User: The target is the Streptomyces quinol monooxygenase YgiN: MPIAAVMTFQGATLDQYDQALADMGFTPGGAAAPGELFHFATAIDGGIRITEIWESPDQFEAFTRDVVGPAAAKAGITELPEVSVVPIHNHLSA

The starting antibody Fv is: VH: QVQLKESGPDLVQPSQTLSLTCTVSGFSVTDYKVHWVRQPPGKGLEWVGTLKSTGDADYNSALKSRLSISRDTSKNQVFLKLSSLETEDTAMYYCTRLYLGYVTTEPKSYWGQGTSVTVSS VL: DIQMTQTTSSLSASLGDRVTFSCRASQDIGDYLNWYQQKPDGTVKLLIFYAKYLGSGVPSRFSGSGSGTDYSLTIANLEQEDFATYFCQQYYSLPYTFGSGTKLEIK

Here is the predicted structure of the unmutated complex.
Amino acid sequence: MPIAAVMTFQGATLDQYDQALADMGFTPGGAAAPGELFHFATAIDGGIRITEIWESPDQFEAFTRDVVGPAAAKAGITELPEVSVVPIHNHLSA
Amino acid sequence: QVQLKESGPDLVQPSQTLSLTCTVSGFSVTDYKVHWVRQPPGKGLEWVGTLKSTGDADYNSALKSRLSISRDTSKNQVFLKLSSLETEDTAMYYCTRLYLGYVTTEPKSYWGQGTSVTVSS
Amino acid sequence: DIQMTQTTSSLSASLGDRVTFSCRASQDIGDYLNWYQQKPDGTVKLLIFYAKYLGSGVPSRFSGSGSGTDYSLTIANLEQEDFATYFCQQYYSLPYTFGSGTKLEIK
């Protein structure tokens, strides 16, 4: 069951996001993680918001535990994000 | 509503094979891992193994030579087989969906009510 | 394998007390630690995940602390429903392992 995950990191910066992404081995505009169908990052007031589409919630849980957590901590992001996860009913793309 | 329910024999003999079924509702076994955890009488919890959402399993090394975990995705069921039973395999057996995460998304575990298995001649 | 040690097998306390449970890992587990409550009827509930964060629907009188190898669960203002057995569990690496549990009994 595909899901949309929205993570809000209050107090985090896009520079910290860029550092974490690089440490995880990703490049801007490049391929996402195995099982990650889409990923984008935006600035918000006082923080950042990351929106991701995953093939399954189990893949999202494992990747955030094993990869994102360590990389975020190394980049100086010490608070856990607020997260919303919902099933995807439909999606359209160009 | 997420529910897990264990079923199987309550009394088995040494050297036989234990066969347990976990019937899952409220989520698909292709979306979340399902764990087997057991508790011998008066003792603590022991992780037995995990069926991953991919259908592959991870096993506790102490049990691995006797253990098989599989699923039927059409029935949304997970199976435990433990061969060459010993009296020390007497325990309450639970199937669970554990929260083993980093983020705050629904940090809740779901446990079946457990099924009691006695290995005795 | 990572061994989880809860040296105290039982504690006695009264309603309204503050109690602390200890759990030690045989190596650094990076805060990948859960606390569970098991009621006498066998029901199990997640209390704390990632060492210090409350599980869903868990009252704020529960709190987790610690890092590295040493972790604690604290219950403030004990209520009748809190008399149960408490287990820690690491999920840093396979096999996942539990502490032996500490039973909280009414004094």

Where do they meet?

Model: The heavy chain's CDR-H1 and CDR-H2 meet a target helix around Asp58. CDR-H3 reaches between that helix and the Leu80 to Val83 stretch, while the light chain flanks Arg65 and Leu80. All structures and binding outcomes here are predicted, not measured.

I label antibody residues heavy or light; unlabelled residues are the target's. Numbering is sequential along each chain.

User: What does the first step, heavy Y32W with heavy T104V, do?

Model: Computed binding goes up, and this becomes the reference, the best design so far and the base for further swaps. The larger ring of heavy Trp32 keeps Pro57 and adds Asp58. Heavy Val104 lacks threonine's hydroxyl and loses its hydrogen bond to the Pro81 backbone, while heavy Lys33 gains a salt bridge to Asp58. Neither swap can be credited alone.

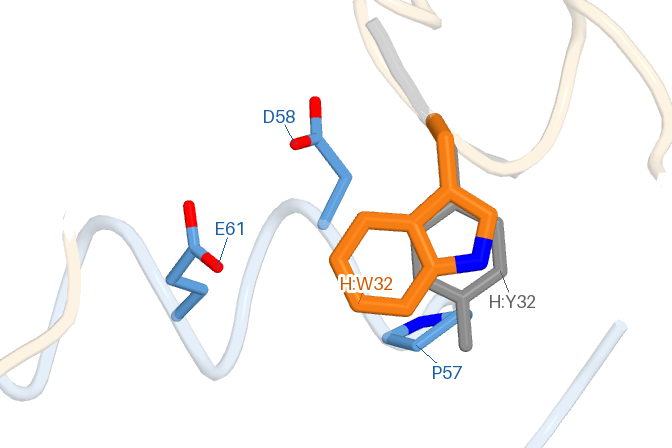
Heavy Y32W near Pro57, Asp58 and Glu61, with the old side chain gray, the new one orange and target residues blue. Only one of the repeated predictions is pictured each time, with dashes for its possible hydrogen bonds; the description keeps to bonds found in a majority of the models.

User: And heavy Y102N?

Model: It is predicted to be tolerated, with binding about level, so the reference stays. The tyrosine lies against Thr64, Arg65, Gly69, Leu80 and Pro81. Asparagine instead hydrogen-bonds to the Thr64 and Arg65 backbones, and heavy Val104 gains backbone bonds to Pro81 and Val83. These polar contacts may offset the lost packing.

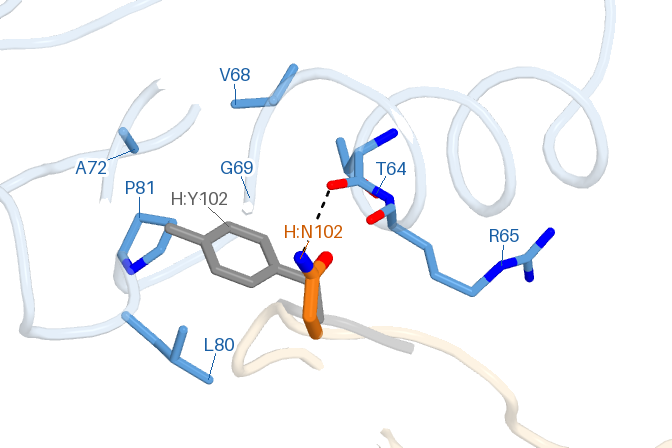
Heavy Y102N near target Thr64, Arg65 and Leu80.

User: What about heavy V103Y?

Model: The modelled interaction gets stronger, making this the reference. Like valine, tyrosine touches Pro81 and Val83, but it trades Thr64 for Phe60 and Glu61. The longer aromatic side chain probably spans the gap between helix and strand better.

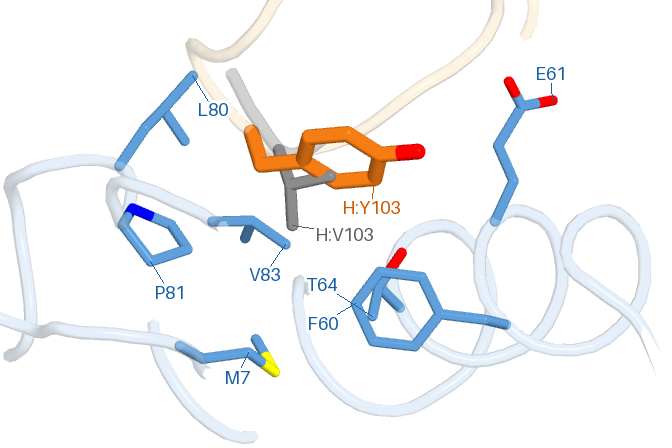
Heavy V103Y among target Phe60, Glu61, Pro81 and Val83.

User: How does heavy Y102L fare?

Model: Predicted affinity decreases, so the swap is dropped. In this reference the tyrosine touches Phe9, Thr64, Gly69, Leu80 and Pro81, whereas leucine reaches only Arg65 and Leu80. Unlike asparagine, it has no polar side chain that might compensate.

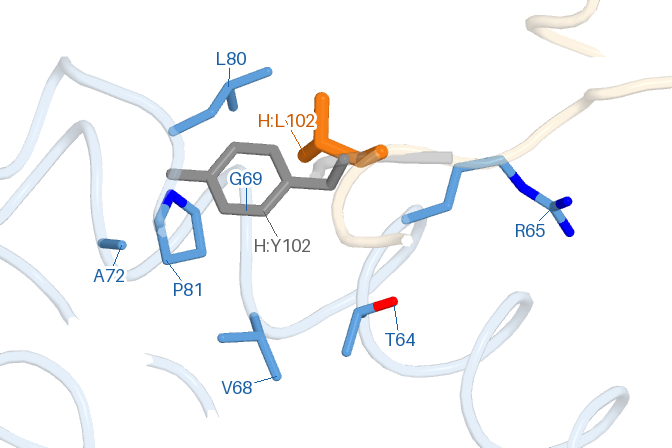
Heavy Y102L beside target Arg65, Gly69 and Leu80.

User: And heavy Y102F?

Model: Computed binding goes down, and tyrosine stays. Phenylalanine keeps most of the ring's contacts and adds Arg65, but loses Phe9. Together with the asparagine result, this suggests that a polar group is useful here.

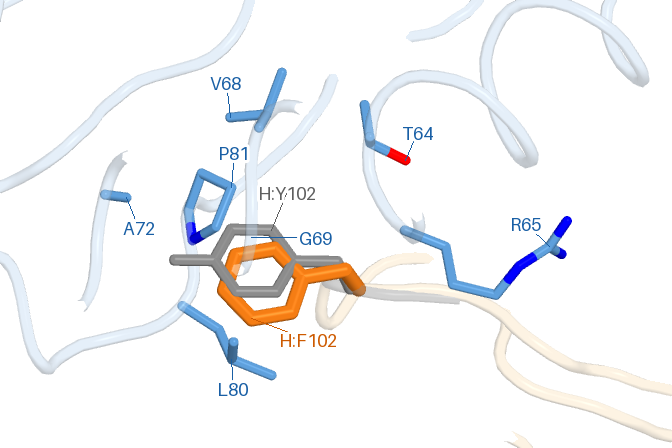
Heavy Y102F beside target Thr64, Gly69 and Pro81.

User: What happens with heavy Y102P plus heavy T105I?

Model: The pair is predicted to be severely damaging and is discarded. The complex cannot be modelled reliably, so its contacts are unknown. Proline removes the aromatic ring and constrains the loop, while isoleucine lacks the hydroxyl that heavy Thr105 offers the Val83 backbone. Either could be responsible.

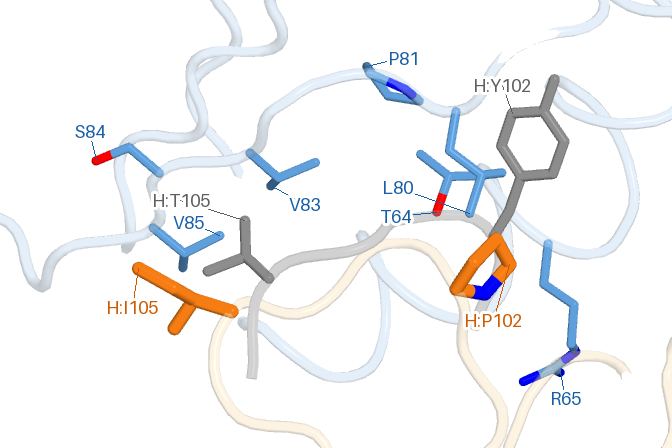
Heavy Y102P and T105I with target Thr64, Leu80 and Val83.

User: What about heavy Y99Q with light Y32F?

Model: Predicted affinity decreases sharply, leaving the reference unchanged. Heavy position 99 only grazes Glu61 with either residue. Light Phe32 still rests on Arg65 but loses tyrosine's hydrogen bond to that residue's backbone. This is a plausible cause, though the step does not separate the swaps.

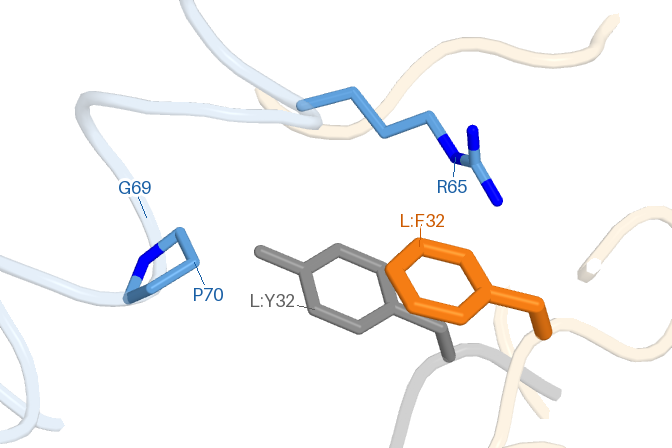
Light Y32F near target Arg65, Gly69 and Pro70.

User: And heavy L98V with light F49Y?

Model: The modelled interaction gets weaker, so neither is kept. Heavy Val98 skims Glu61, where leucine has no steady contact, and light Tyr49 loosens phenylalanine's contact with Leu80. Heavy Asp31 also loses its backbone bond to Asp58. A new salt bridge from heavy Lys33 to Glu61 apparently falls short of compensating.

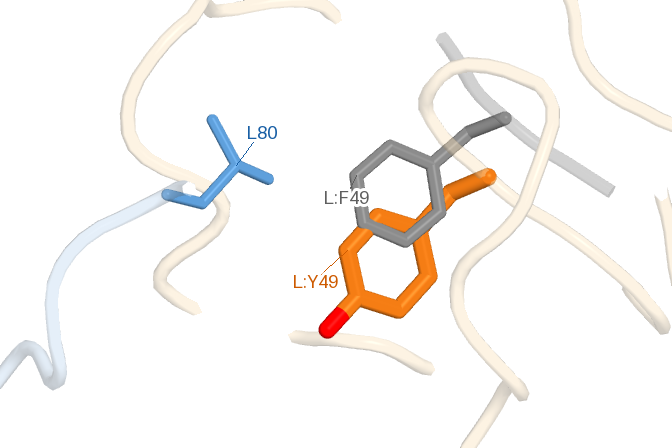
Light F49Y beside target Leu80.

User: What does heavy Y103T do?

Model: Computed binding goes down, and the reference stands. Threonine retains Pro81 and Val83 but loses Phe60 and Glu61, supporting the idea that this position needs tyrosine's reach.

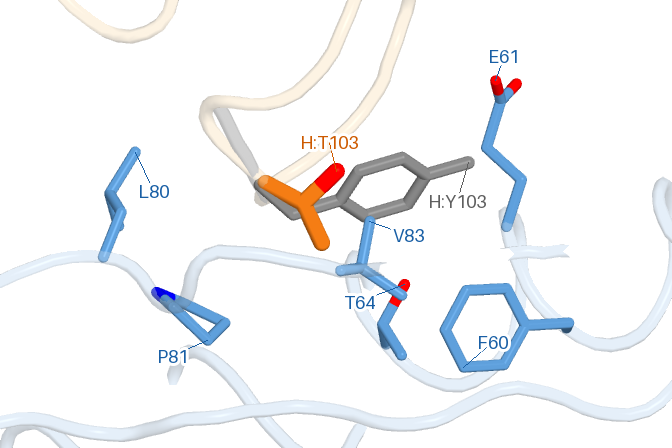
Heavy Y103T among target Phe60, Glu61 and Val83.

User: How about light Y53P?

Model: This swap is predicted to be damaging and is not kept. The tyrosine hydrogen-bonds to Glu79 and the Leu80 backbone while resting against Leu80. Proline makes no steady target contact, which likely explains the loss.

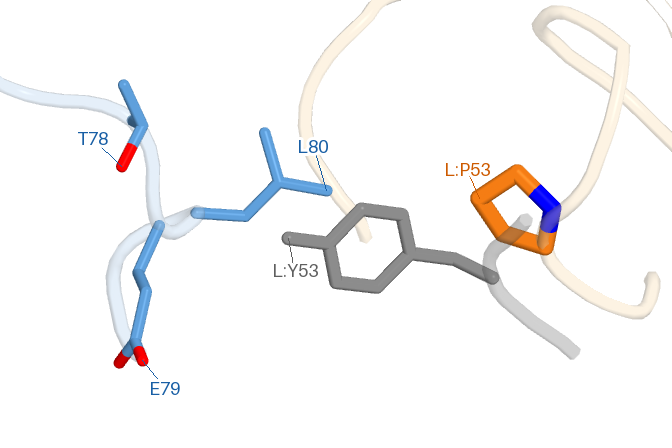
Light Y53P near target Thr78, Glu79 and Leu80.

User: And heavy Y103I together with light F49W?

Model: The modelled interaction gets much weaker, and both are dropped. Heavy Ile103 keeps Phe60, Pro81 and Val83, exchanging Glu61 for Thr64. The bulkier light Trp49 only brushes Leu80, and heavy Val104 loses its Leu80 contact and its backbone bond to Pro81. The fit along that target loop seems disturbed, but neither swap can be singled out.

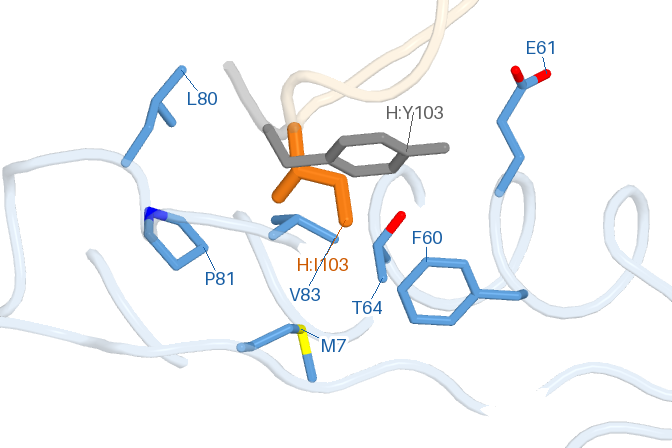
Heavy Y103I among target Phe60, Thr64 and Pro81.

User: What comes of heavy K33G?

Model: Predicted affinity increases, giving a new reference. Lysine forms a salt bridge with Asp58 but also sits near the positively charged Arg65. Glycine bonds to Asp58 through its backbone, and heavy Ser53 gains hydrogen bonds to Ser56 and Asp58. Removing bulk and charge repulsion probably outweighs losing the salt bridge.

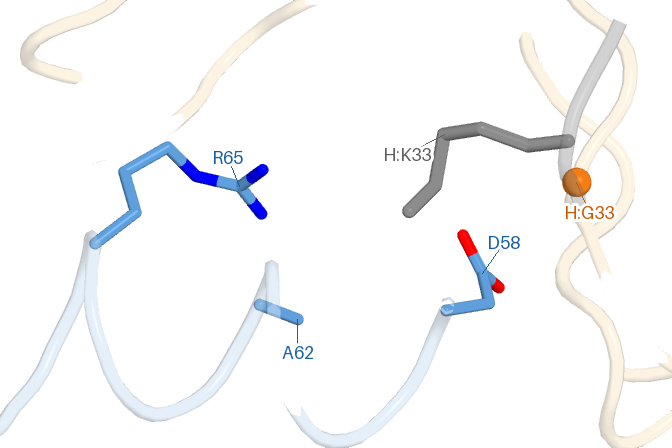
Heavy K33G near target Asp58, Ala62 and Arg65.

User: What about heavy T54D with light Y50M?

Model: Computed binding goes up, and both swaps enter the reference. Heavy Asp54 gives up threonine's contact with Gln59, while light Met50 sits against Leu80 as tyrosine does. These contacts do not explain the gain.

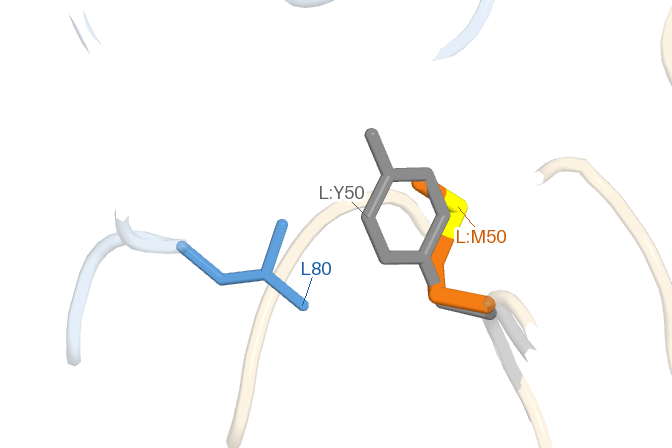
Light Y50M beside target Leu80.

User: And heavy D31S?

Model: The modelled interaction gets weaker, so aspartate stays. Serine keeps the Pro57 contact and the backbone bond to Asp58, but replaces packing against Met1 with a hydrogen bond to its backbone. Lost packing or charge might matter, though the cause is unclear.

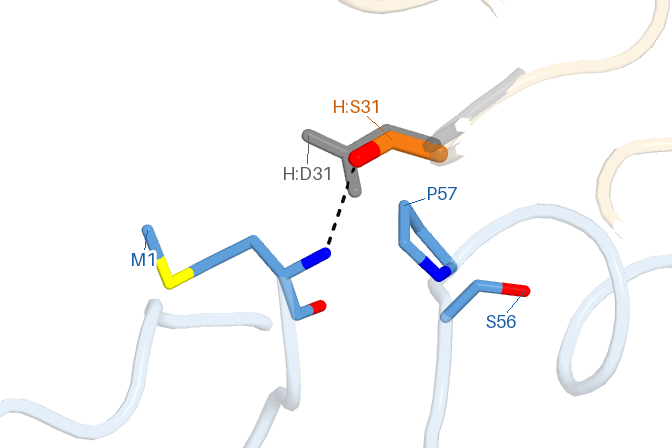
Heavy D31S near target Met1, Ser56 and Pro57.

User: What does the reversal, light M50Y, do?

Model: Predicted affinity decreases, and methionine stays. Both residues contact Leu80, and with tyrosine light Phe49 does too. This step isolates a benefit of methionine, whose flexible, nonpolar side chain may fit the leucine better.

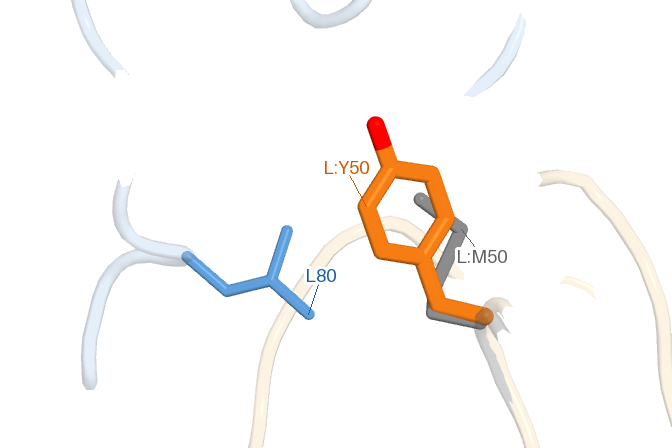
Light M50Y beside target Leu80.

User: How does heavy Y102L fare on this reference?

Model: It is again predicted to be damaging and is dropped. Leucine touches only Thr64 and Arg65, giving up Phe9, Gly69, Leu80 and Pro81. As before, it seems to lose packing with nothing polar in return.

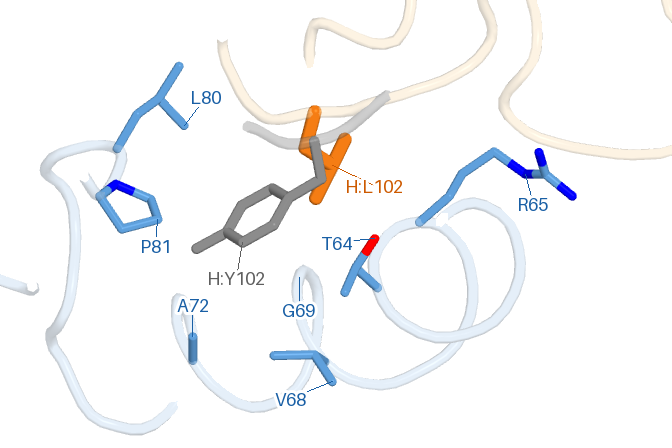
Heavy Y102L near target Thr64, Arg65 and Pro81.

User: And light A51V?

Model: Computed binding goes down, so alanine stays. Neither residue steadily touches the target, and the contacts offer no explanation.

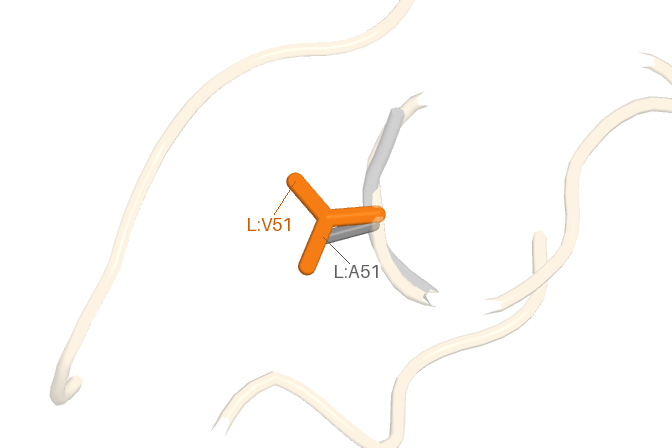
Light A51V, with no target residue close enough to draw.

User: Which design is best overall?

Model: The reference carrying heavy Y32W, K33G, T54D, V103Y and T104V, plus light Y50M. Its predicted affinity is far higher than the starting antibody's, and its interface is modelled with confidence.

Its sequence is: VH: QVQLKESGPDLVQPSQTLSLTCTVSGFSVTDWGVHWVRQPPGKGLEWVGTLKSDGDADYNSALKSRLSISRDTSKNQVFLKLSSLETEDTAMYYCTRLYLGYYVTEPKSYWGQGTSVTVSS VL: DIQMTQTTSSLSASLGDRVTFSCRASQDIGDYLNWYQQKPDGTVKLLIFMAKYLGSGVPSRFSGSGSGTDYSLTIANLEQEDFATYFCQQYYSLPYTFGSGTKLEIK

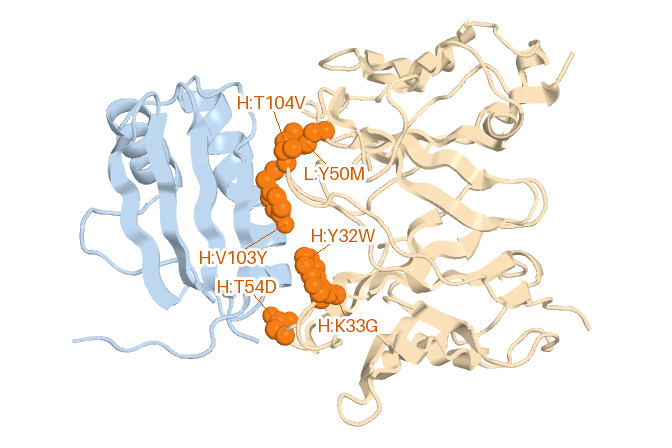
The whole final complex, with the target pale blue, the antibody pale orange and side chains that differ from the start as orange spheres.

User: What does this target want from a binder?

Model: The predictions favor a CDR-H3 that bridges the helix and the Leu80 to Val83 stretch. That means a long aromatic side chain, tyrosine, at heavy 103, and tyrosine at heavy 102, where polar asparagine is also tolerated. Heavy Val104 and heavy Thr105 hydrogen-bond to the target backbone alongside.

Around Asp58, they favor glycine at heavy 33 and aspartate at heavy 31, with heavy Ser53 supplying hydrogen bonds. Leu80 is best served by light Met50 and light Tyr53, while light Tyr32 bonds to the Arg65 backbone. Heavy Trp32, heavy Asp54 and heavy Val104 arrive only in paired swaps, so their individual value is uncertain.

The predictions argue against leucine or phenylalanine at heavy 102, short side chains at heavy 103, lysine at heavy 33, valine at light 51 and proline at light 53. On the weaker evidence of paired swaps, they also discourage proline at heavy 102, enlarging light Phe49 and removing the hydroxyl of light Tyr32.